Client: The site on this alanine acetyltransferase mixes greasy helical patches with amides and charges of both signs. How does a nanobody cover the one without burying the other unpaired?

The target sequence: MIIITTERLSLRTITTDDAAFYLTLVNDPAFITNIRDKGIRTLEEARTDIINGPMANQEKIGFSLYVMERKEDGQAIGLCGLVKRETLKNVDIGYALLPQFTGQGYAREAARATLDYAHTHLRISKLAGITSPDNGPSNQLLQDLGFQLEAVVVLAGESRDTNLYGYEF

The starting nanobody: QVQLVETGGGLVQPGGSLKLSCAASGSIDNILIMGWYRQAPGKQRELVATMVEDEPYYSEDSVKGRFTISRDNAKNTVYLQMNSLKPEDTAVYYCNATVYDEKVDQYWGQGTQVTVSS

The predicted pose of the binder on its target:
């Protein structure tokens, strides 16, 4: 189901048919370095994580991470959407791309539209964004969207620093 | 720890076919994903197809209709059958493997040139 549209992208709900794409994304070294190692190594594990994670979130709370799909060719290029963490006060924006689709403005385009969706459809008044301090491109993207760095924190259950950004509508 | 050798590139006329091969050697038991990427002149390297276990993934609908990825487990080789080739398919084609052995890493072949011209 398409949730958000942009000039070049459709952001749609993920299904178990995306398992091969999902496994490729979460085992990409850049994903692991910049986000985390989810420990998902097989298609069956990927299908299970899709069902219990993003599919369940969409049903339970009404938002999730969505597949970024190019309109022109149907290419899945990454994920973008909204995450509610027990460890954060506010809903946070999340995105990840396969490496070959970086540097083309897709993440900015998707994240901008996700901001607008969060405000206009979900009535959210403040969003968070979290990044690794070493992830220069993601830090710059949040700043360019108008997020402001609010703190450097260590999230519960983690050992490394995380930049915590805020955005108020 | 994993070496990848591509073969099968070349010059072909529009509408023609090529079959690329990528043979893996070394620590092959730890390979999660094998696949094909391509890089056209002046463009970024882009995914064409991967094989995850026995499930293929194709980057574009037009590629999906013309290209088929397959695997020979006995030879630790993946193939890319490329049919109905177009000038737009001209690129260097690279084999890639995603490997998990205590950490996730990626390995690349040297690339094989595919040129589609009349």
């Amino acid at each position: 189901m398409i949730i958000i549209t942009t000039e070049r992208l459709s952001l749609r709900t993920i299904t178990t048919d995306d398992a091969a794409f999902y496994l490729t994304l979460v085992n990409d070294p850049a994903f692991i370095t910049n986000i985390r190692d989810k420990g998902i190594r097989t298609l069956e594990e990927a299908r299970t994580d899709i069902i219990n994670g993003p599919m369940a979130n969409q049903e339970k709370i009404g938002f999730s991470l969505y597949v970024m799909e190019r309109k022109e060719d149907g290419q899945a290029i990454g994920l973008c959407g909204l995450v509610k963490r027990e460890t954060l006060k506010n809903v946070d924006i999340g995105y990840a791309l396969l490496p070959q689709f970086t540097g083309q403005g897709y993440a900015r385009e998707a994240a901008r539209a996700t901001l607008d969706y969060a405000h206009t459809h979900l009535r959210i008044s403040k969003l968070a964004g979290i990044t690794s301090p070493d992830n220069g491109p993601s830090n710059q993207l949040l700043q360019d969207l108008g997020f402001q760095l609010e703190a450097v924190v260590v999230l519960a259950g983690e050992s490394r620093d995380t930049n915590l950004y805020g955005y108020e509508f | 720890q994993v070496q990848l050798v591509e073969t099968g590139g070349g010059l072909v006329q529009p509408g023609g076919s090529l079959k690329l091969s990528c043979a893996a050697s070394g620590s092959i038991d730890n390979i999660l994903i094998m696949g094909w990427y391509r890089q056209a002149p002046g463009k970024q390297r882009e995914l064409v197809a991967t094989m995850v276990e026995d499930e293929p993934y194709y980057s574009e609908d037009s590629v999906k209709g013309r290209f088929t990825i397959s695997r020979d487990n006995a030879k630790n080789t993946v193939y890319l059958q490329m049919n109905s080739l177009k000038p737009e398919d001209t690129a260097v084609y690279y084999c890639n493997a995603t490997v998990y052995d205590e950490k996730v890493d990626q390995y690349w072949g040297q690339g094989t040139q595919v040129t589609v011209s009349s």

Consultant: That depends on which side chain meets which patch. Every structure and binding effect I describe is computed, not measured. Numbering runs sequentially along each chain, with no antibody scheme, and edits always refer to the binder.

Client: Will the target be bound less tightly after Y58F?

Consultant: No, about equally tightly, by prediction. In CDR2, Tyr58 only grazes the target's Gln75, as does phenylalanine, so the hydroxyl seems to do little in this pose. We keep the starting design.

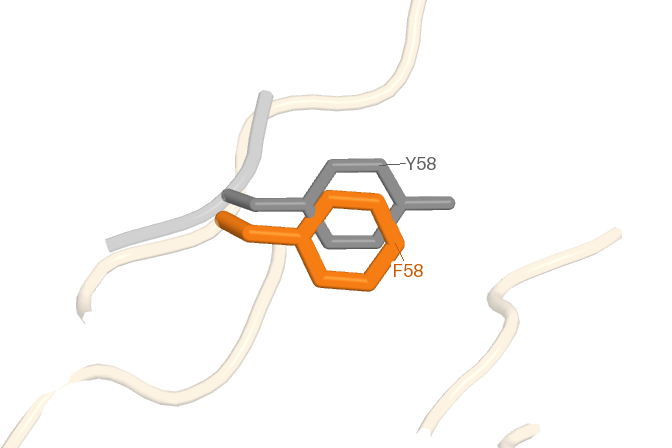
Y58F, with no target residue near enough to draw; close-ups show old side chains in gray, new ones in orange and target residues in blue. Dashes in these pictures mark polar contacts in a single prediction; only those that persist from model to model count as bonds in the text.

Client: Quick sanity check on V104T: gain, loss, or wash?

Consultant: A predicted loss. Val104 in CDR3 rests against the target's Ile32, whereas the variant has no reliable pose. Threonine is similar in shape, but its hydroxyl probably suits that hydrocarbon neighbour poorly. Valine stays.

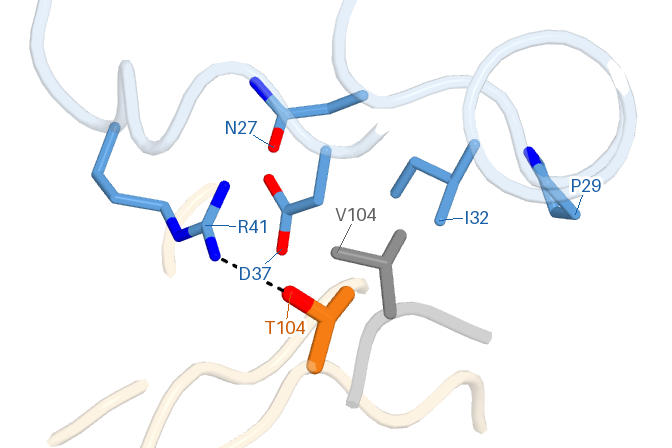
V104T, with the target's Asn27, Pro29, Ile32, Asp37 and Arg41.

Client: Is I33Y likely to strengthen binding?

Consultant: Yes, the prediction improves. Ile33 in CDR1 touches only the target's Thr24, while tyrosine reaches Leu23, Thr24 and Asn27. A broad ring with a polar tip plausibly suits this partly polar helix face. This becomes the best design so far.

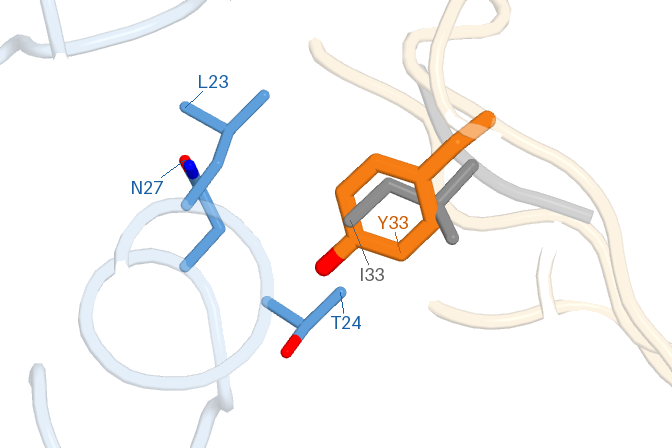
I33Y, with the target's Leu23, Thr24 and Asn27.

Client: Will the target be bound less tightly after T50L/Y58F?

Consultant: Yes, far less tightly in the model. Thr50 in CDR2 skims the target's Thr24, and Tyr58 its Gln75; the variant cannot be placed with confidence. Y58F alone was neutral, so I suspect the bulkier leucine, though that comparison predates Tyr33. Neither edit is kept.

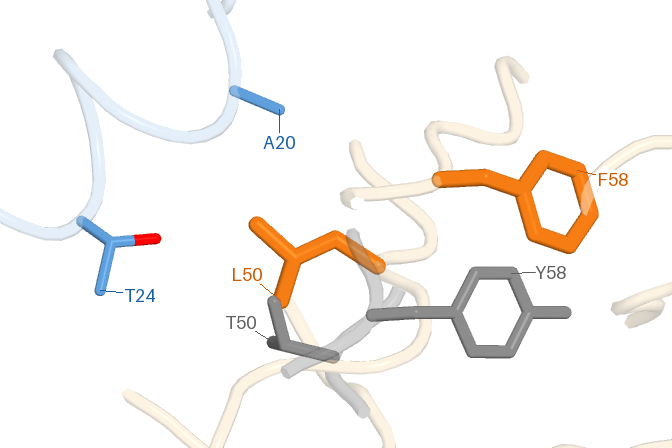
T50L/Y58F, with the target's Ala20 and Thr24.

Client: What about V104T now that Tyr33 is in place: gain, loss, or wash?

Consultant: A large predicted loss. Valine's contact with the target's Ile32 again gives way to an uncertain pose. Tyr33 apparently cannot compensate for a polar group here, so valine remains.

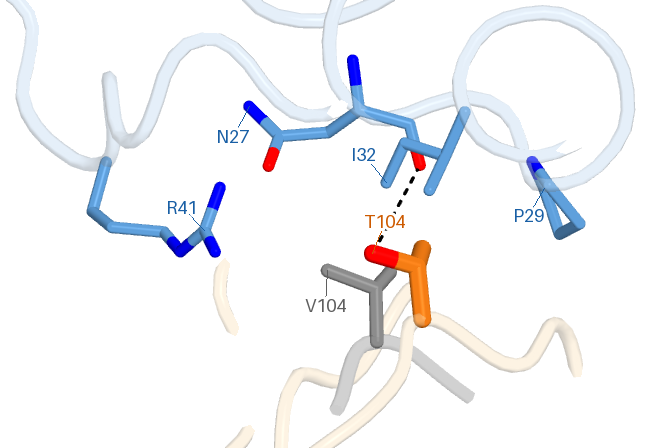
V104T, with the target's Asn27, Pro29, Ile32 and Arg41.

Client: Is Y100G likely to strengthen binding?

Consultant: No, it is predicted to weaken it greatly. The binder's Tyr100, in CDR3, lies against the target's Arg41, and aromatic rings make good partners for arginine's flat, charged end. Glycine removes that surface and may loosen the loop. No dependable pose emerges, and tyrosine stays.

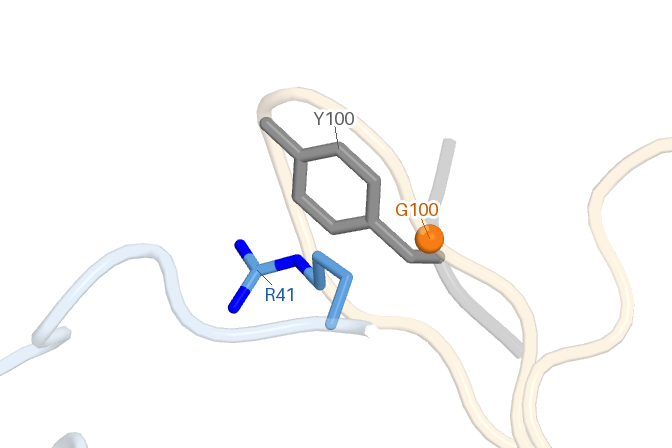
Y100G, with the target's Arg41.

Client: Will the target be bound less tightly after E102G?

Consultant: No, more tightly, the model says. Neither residue at this CDR3 position touches the target steadily, so the effect is presumably indirect, through loop freedom or the removed charge. Elsewhere, the binder's Leu47 and Tyr58 gain backbone hydrogen bonds to the target's Gln100 and Gln75, respectively. The binder's Glu60 also stops crowding the like-charged target Asp73, although Tyr33 loses its contact with the target's Thr24. Gly102 joins Tyr33 in the best design so far.

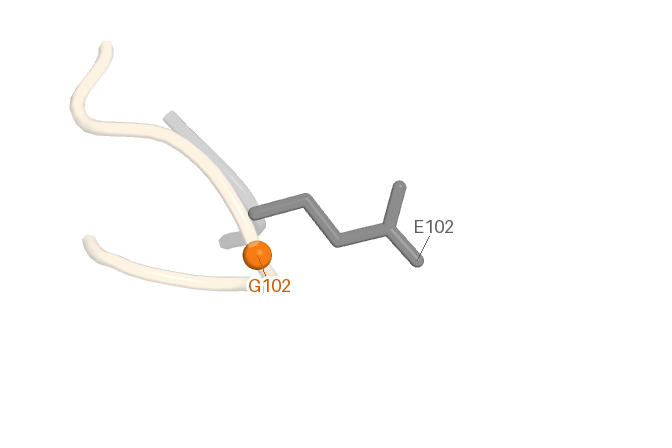
E102G, with no target residue near enough to draw.

Client: Quick check on Q106I: gain, loss, or wash?

Consultant: Loss, and a large one by prediction. Gln106 in CDR3 leans on the target's Pro29, and the isoleucine variant has no trustworthy pose. A greasy residue might seem a good match for proline, so the contact doesn't explain this. Branching near the backbone may disturb the loop. We keep glutamine.

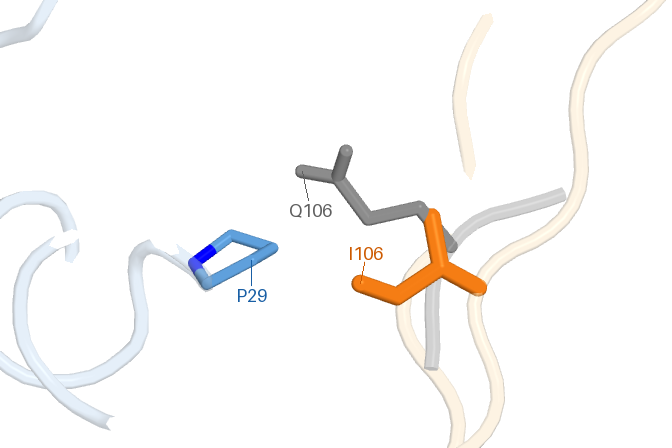
Q106I laid onto the earlier design's pose, with the target's Pro29.

Client: Is T50I/D54M likely to strengthen binding?

Consultant: No, the prediction is that it weakens it. In CDR2, Ile50 presses on the target's Thr24, which threonine only skimmed, while Met54 loses aspartate's faint touch on the target's Leu43. The binder's hydrogen bond to the target's Gln100 disappears, and its Glu60 again approaches the target's Asp73. Closer packing at one spot may cost fit elsewhere, but I cannot separate the edits. Both are dropped.

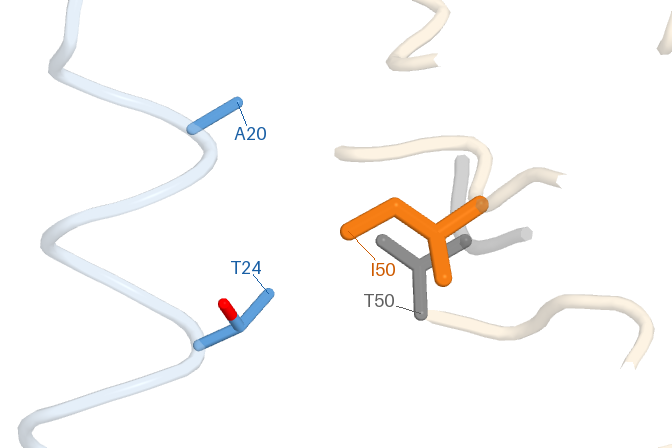
T50I, with the target's Ala20 and Thr24.

Client: Will the target be bound less tightly after L32A/Y33D?

Consultant: Yes, predicted binding falls sharply. In CDR1, Leu32 covers the target's Arg41, and Tyr33 its Leu23 and Asn27. The variant yields no convincing pose. Shrinking both side chains and putting a charge near a leucine could each do harm. Neither edit goes forward.

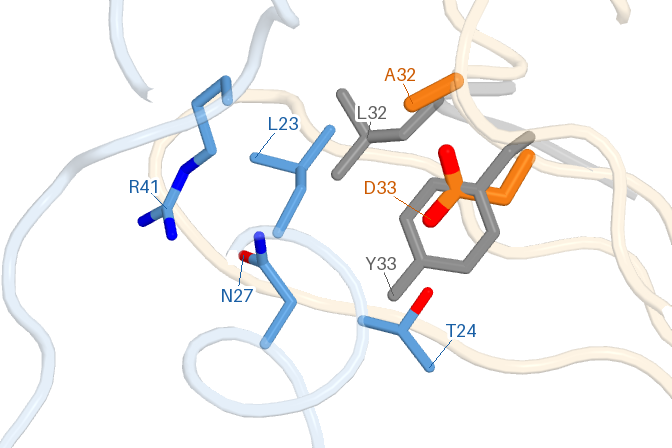
L32A/Y33D laid onto the earlier design's pose, with the target's Leu23, Thr24, Asn27 and Arg41.

Client: And L32I/Y57F: gain, loss, or wash?

Consultant: A predicted gain. The binder's new Ile32 keeps the target's Arg41 and adds Leu23 and Asn27. In CDR2, Phe57 gives up tyrosine's hydrogen bonds to the target's Gln75 and Ala76 backbone, but adds Ala20 and Thr24 to its contacts with Phe21 and Leu98. Losing the hydroxyl may let the ring settle into this largely nonpolar patch.

The binder's Tyr58 now packs against the target's Gln75 and Phe101, while Tyr33 trades the target's Leu23 for Thr24. The edits share the credit, and both enter the best design so far.

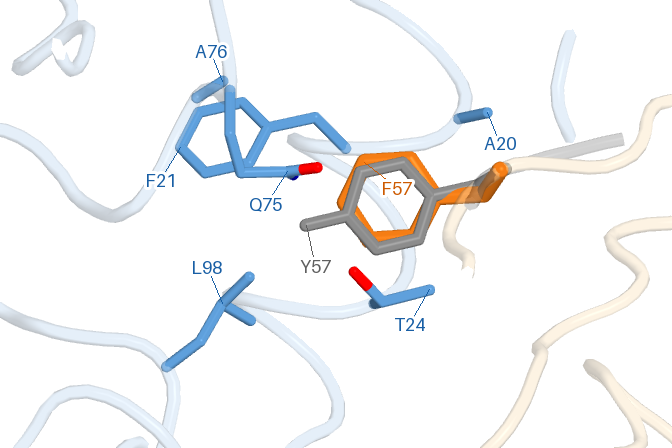
Y57F, with the target's Ala20, Phe21, Thr24, Gln75, Ala76 and Leu98.

Client: Is Y33L/T98R likely to strengthen binding?

Consultant: No, it is expected to weaken it severely. Leu33 scarcely reaches the target's Thr24, where tyrosine sat snugly. In CDR3, Thr98 only brushed the target's Asn27, whereas arginine forms a salt bridge with its Asp28 and touches Pro29. An exposed salt bridge competes with water and may be worth little, but either edit could cause the loss. We keep neither.

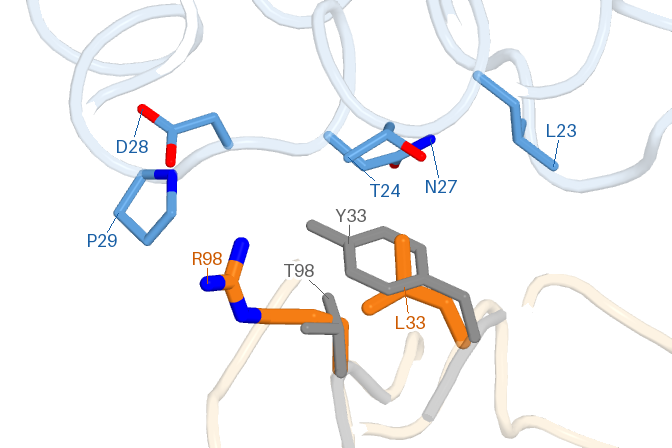
Y33L/T98R, with the target's Leu23, Thr24, Asn27, Asp28 and Pro29.

Client: Will the target be bound less tightly after Y33L/Y58F?

Consultant: Yes, much less tightly in the prediction. Leu33 makes only glancing contact with the target's Leu23 and Thr24. Tyr58 by now packs against the target's Gln75, Gln100 and Phe101, but Phe58 merely grazes Gln75, so its earlier neutrality may no longer hold. Despite new hydrogen bonds elsewhere, the binder's Asp61 and Lys64 lose their salt bridges to the target's Arg70 and Asp73. The blame cannot be divided, and both tyrosines stay.

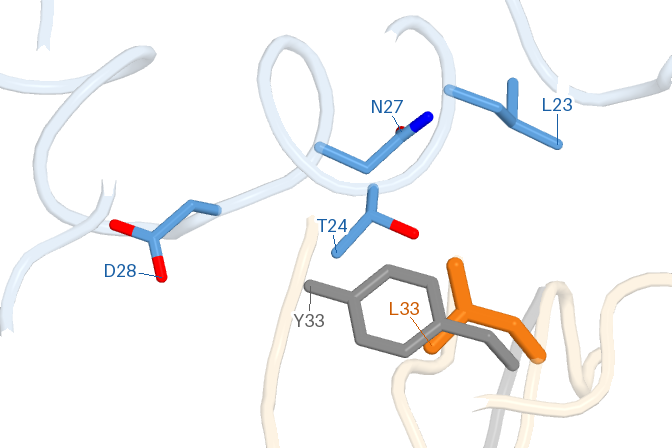
Y33L, with the target's Leu23, Thr24, Asn27 and Asp28.

Client: Sanity check on T98I: gain, loss, or wash?

Consultant: A heavy predicted loss. The binder's Thr98 hardly meets the target's Asn27, yet isoleucine leaves the pose unresolved. So faint a contact explains little; perhaps only a small side chain fits here. Threonine is retained.

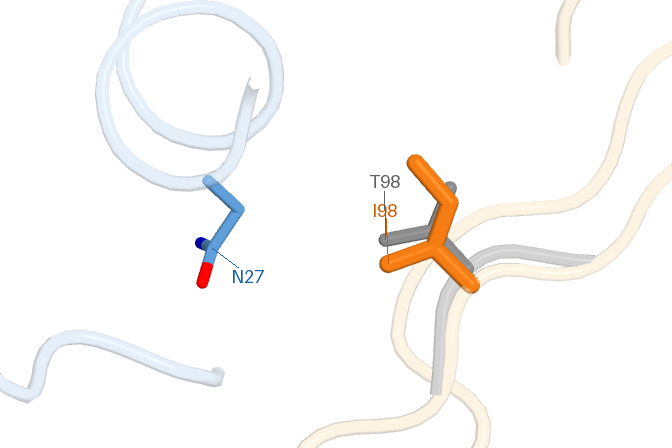
T98I laid onto the earlier design's pose, with the target's Asn27.

Client: Is E53V likely to strengthen binding?

Consultant: No, it probably weakens it a great deal. Glu53 in CDR2 lies along the target's Leu43 and hydrogen-bonds to its backbone. Valine is shorter and has no side-chain group to make that bond, which may be why no firm pose is predicted. Glutamate stays.

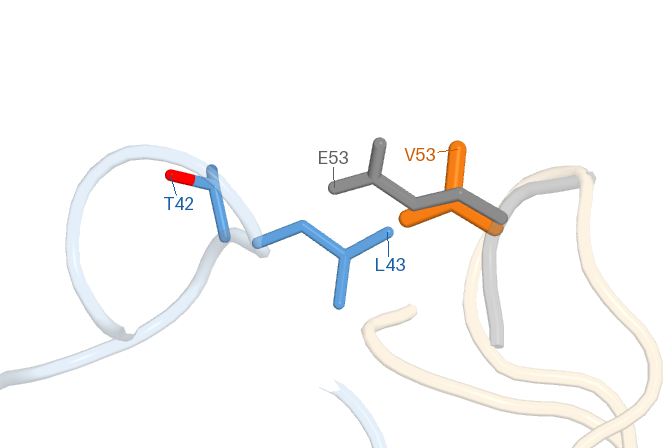
E53V laid onto the earlier design's pose, with the target's Thr42 and Leu43.

Client: Will the target be bound less tightly after V104S?

Consultant: Yes, far less tightly, as modelled. Serine is smaller and more polar than the valine touching the target's Ile32, and the variant has no credible pose. Together with threonine, it suggests this spot needs a nonpolar side chain. We hold on to valine.

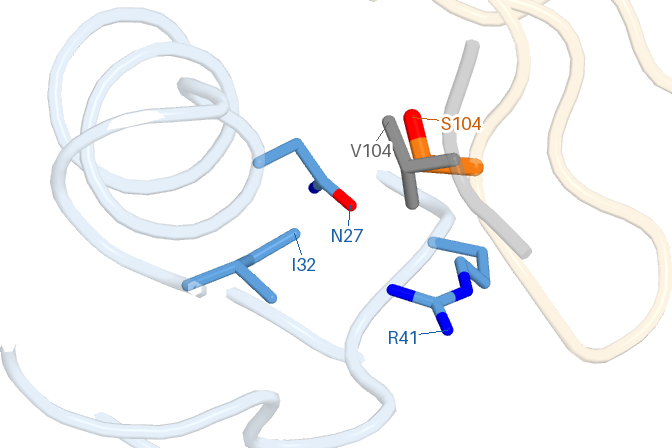
V104S laid onto the earlier design's pose, with the target's Asn27, Ile32 and Arg41.

Client: I32D/V52Y: gain, loss, or wash?

Consultant: A large computed loss. The binder's Ile32 spans the target's Leu23, Asn27 and Arg41, while Val52 in CDR2 nestles against its Ala20 and Leu43. The variant cannot be positioned reliably. Aspartate might pair with the arginine but sacrifices greasy surface, and tyrosine may be too large for valine's space. Either could be responsible, and both are discarded.

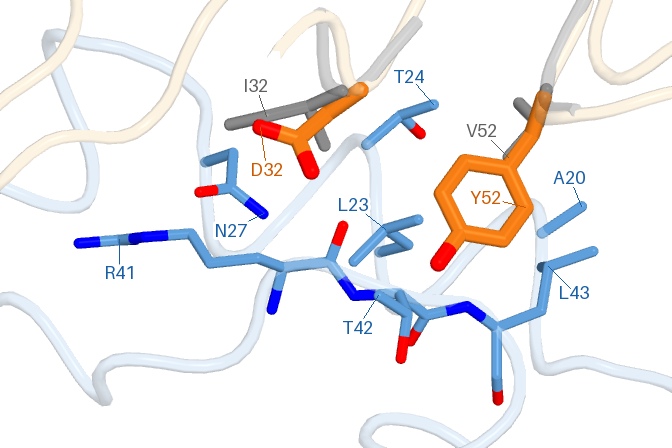
I32D/V52Y laid onto the earlier design's pose, with the target's Ala20, Leu23, Asn27, Arg41 and Leu43.

Client: Is Y33F likely to strengthen binding?

Consultant: No, predicted binding is far weaker. Phenylalanine touches the target's Leu23, Thr24 and Asn27, where tyrosine packs only on Thr24, but the pose shifts. The binder's Ile32, Phe57 and Tyr58 lose contact with the target's Leu23, Thr24 and Gln75, respectively. The hydroxyl seems to matter for seating the binder, though no hydrogen bond shows why. Tyrosine stays.

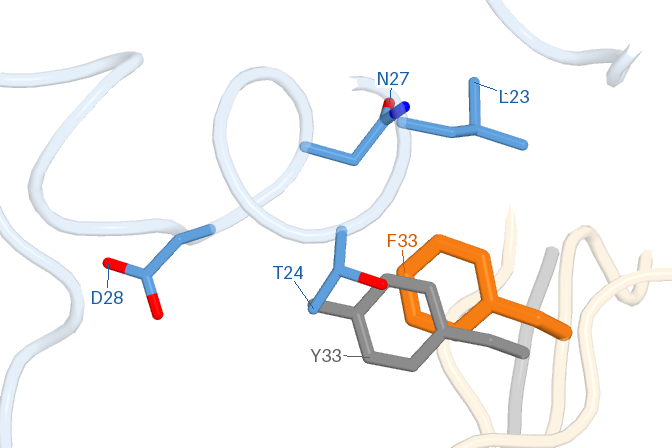
Y33F, with the target's Leu23, Thr24, Asn27 and Asp28.

Client: Which design comes out best overall?

Consultant: The one carrying L32I/I33Y/Y57F/E102G. It is predicted to bind far better than the start, with moderate confidence in the interface.

Its sequence: QVQLVETGGGLVQPGGSLKLSCAASGSIDNIIYMGWYRQAPGKQRELVATMVEDEPFYSEDSVKGRFTISRDNAKNTVYLQMNSLKPEDTAVYYCNATVYDGKVDQYWGQGTQVTVSS

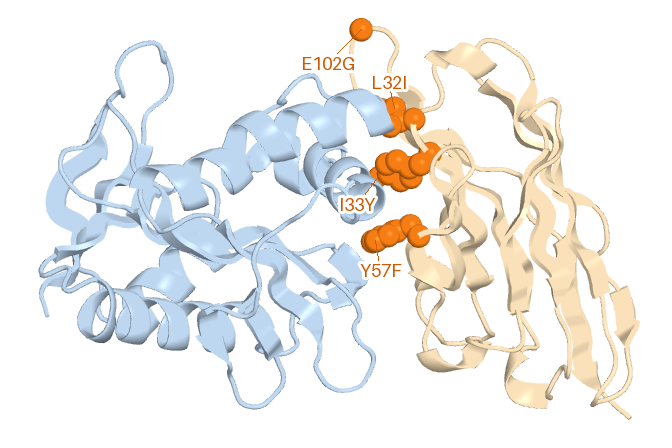
The final complex, with the target in pale blue, the binder in pale orange and side chains that differ from the start as orange spheres.

Client: So what does this target want from a binder?

Consultant: The predictions favor nonpolar cover of its helical face, with a few well-placed polar groups. In CDR1, that means isoleucine at 32 against the target's Leu23, Asn27 and Arg41, and tyrosine at 33 against its Thr24. In CDR2, they favor a compact Val52, Glu53 bonding to the target's Leu43 backbone, Phe57 on the patch around its Phe21, and Tyr58 beside its Phe101. The preferences at 32, 52, 57 and 58 rest on paired edits and are less certain.

In CDR3, they favor Tyr100 on the target's Arg41, a nonpolar Val104 on its Ile32, Gln106, and glycine at 102, away from the contact surface. The framework's Asp61 and Lys64 supply salt bridges, though like charges also lie nearby.

They argue against polar residues at binder position 104, removing the ring at 100 or the hydroxyl at 33, greasy replacements at 53 or 106, and larger side chains at 98 and probably 50. An extra local contact is a poor bargain if the rest of the interface slips.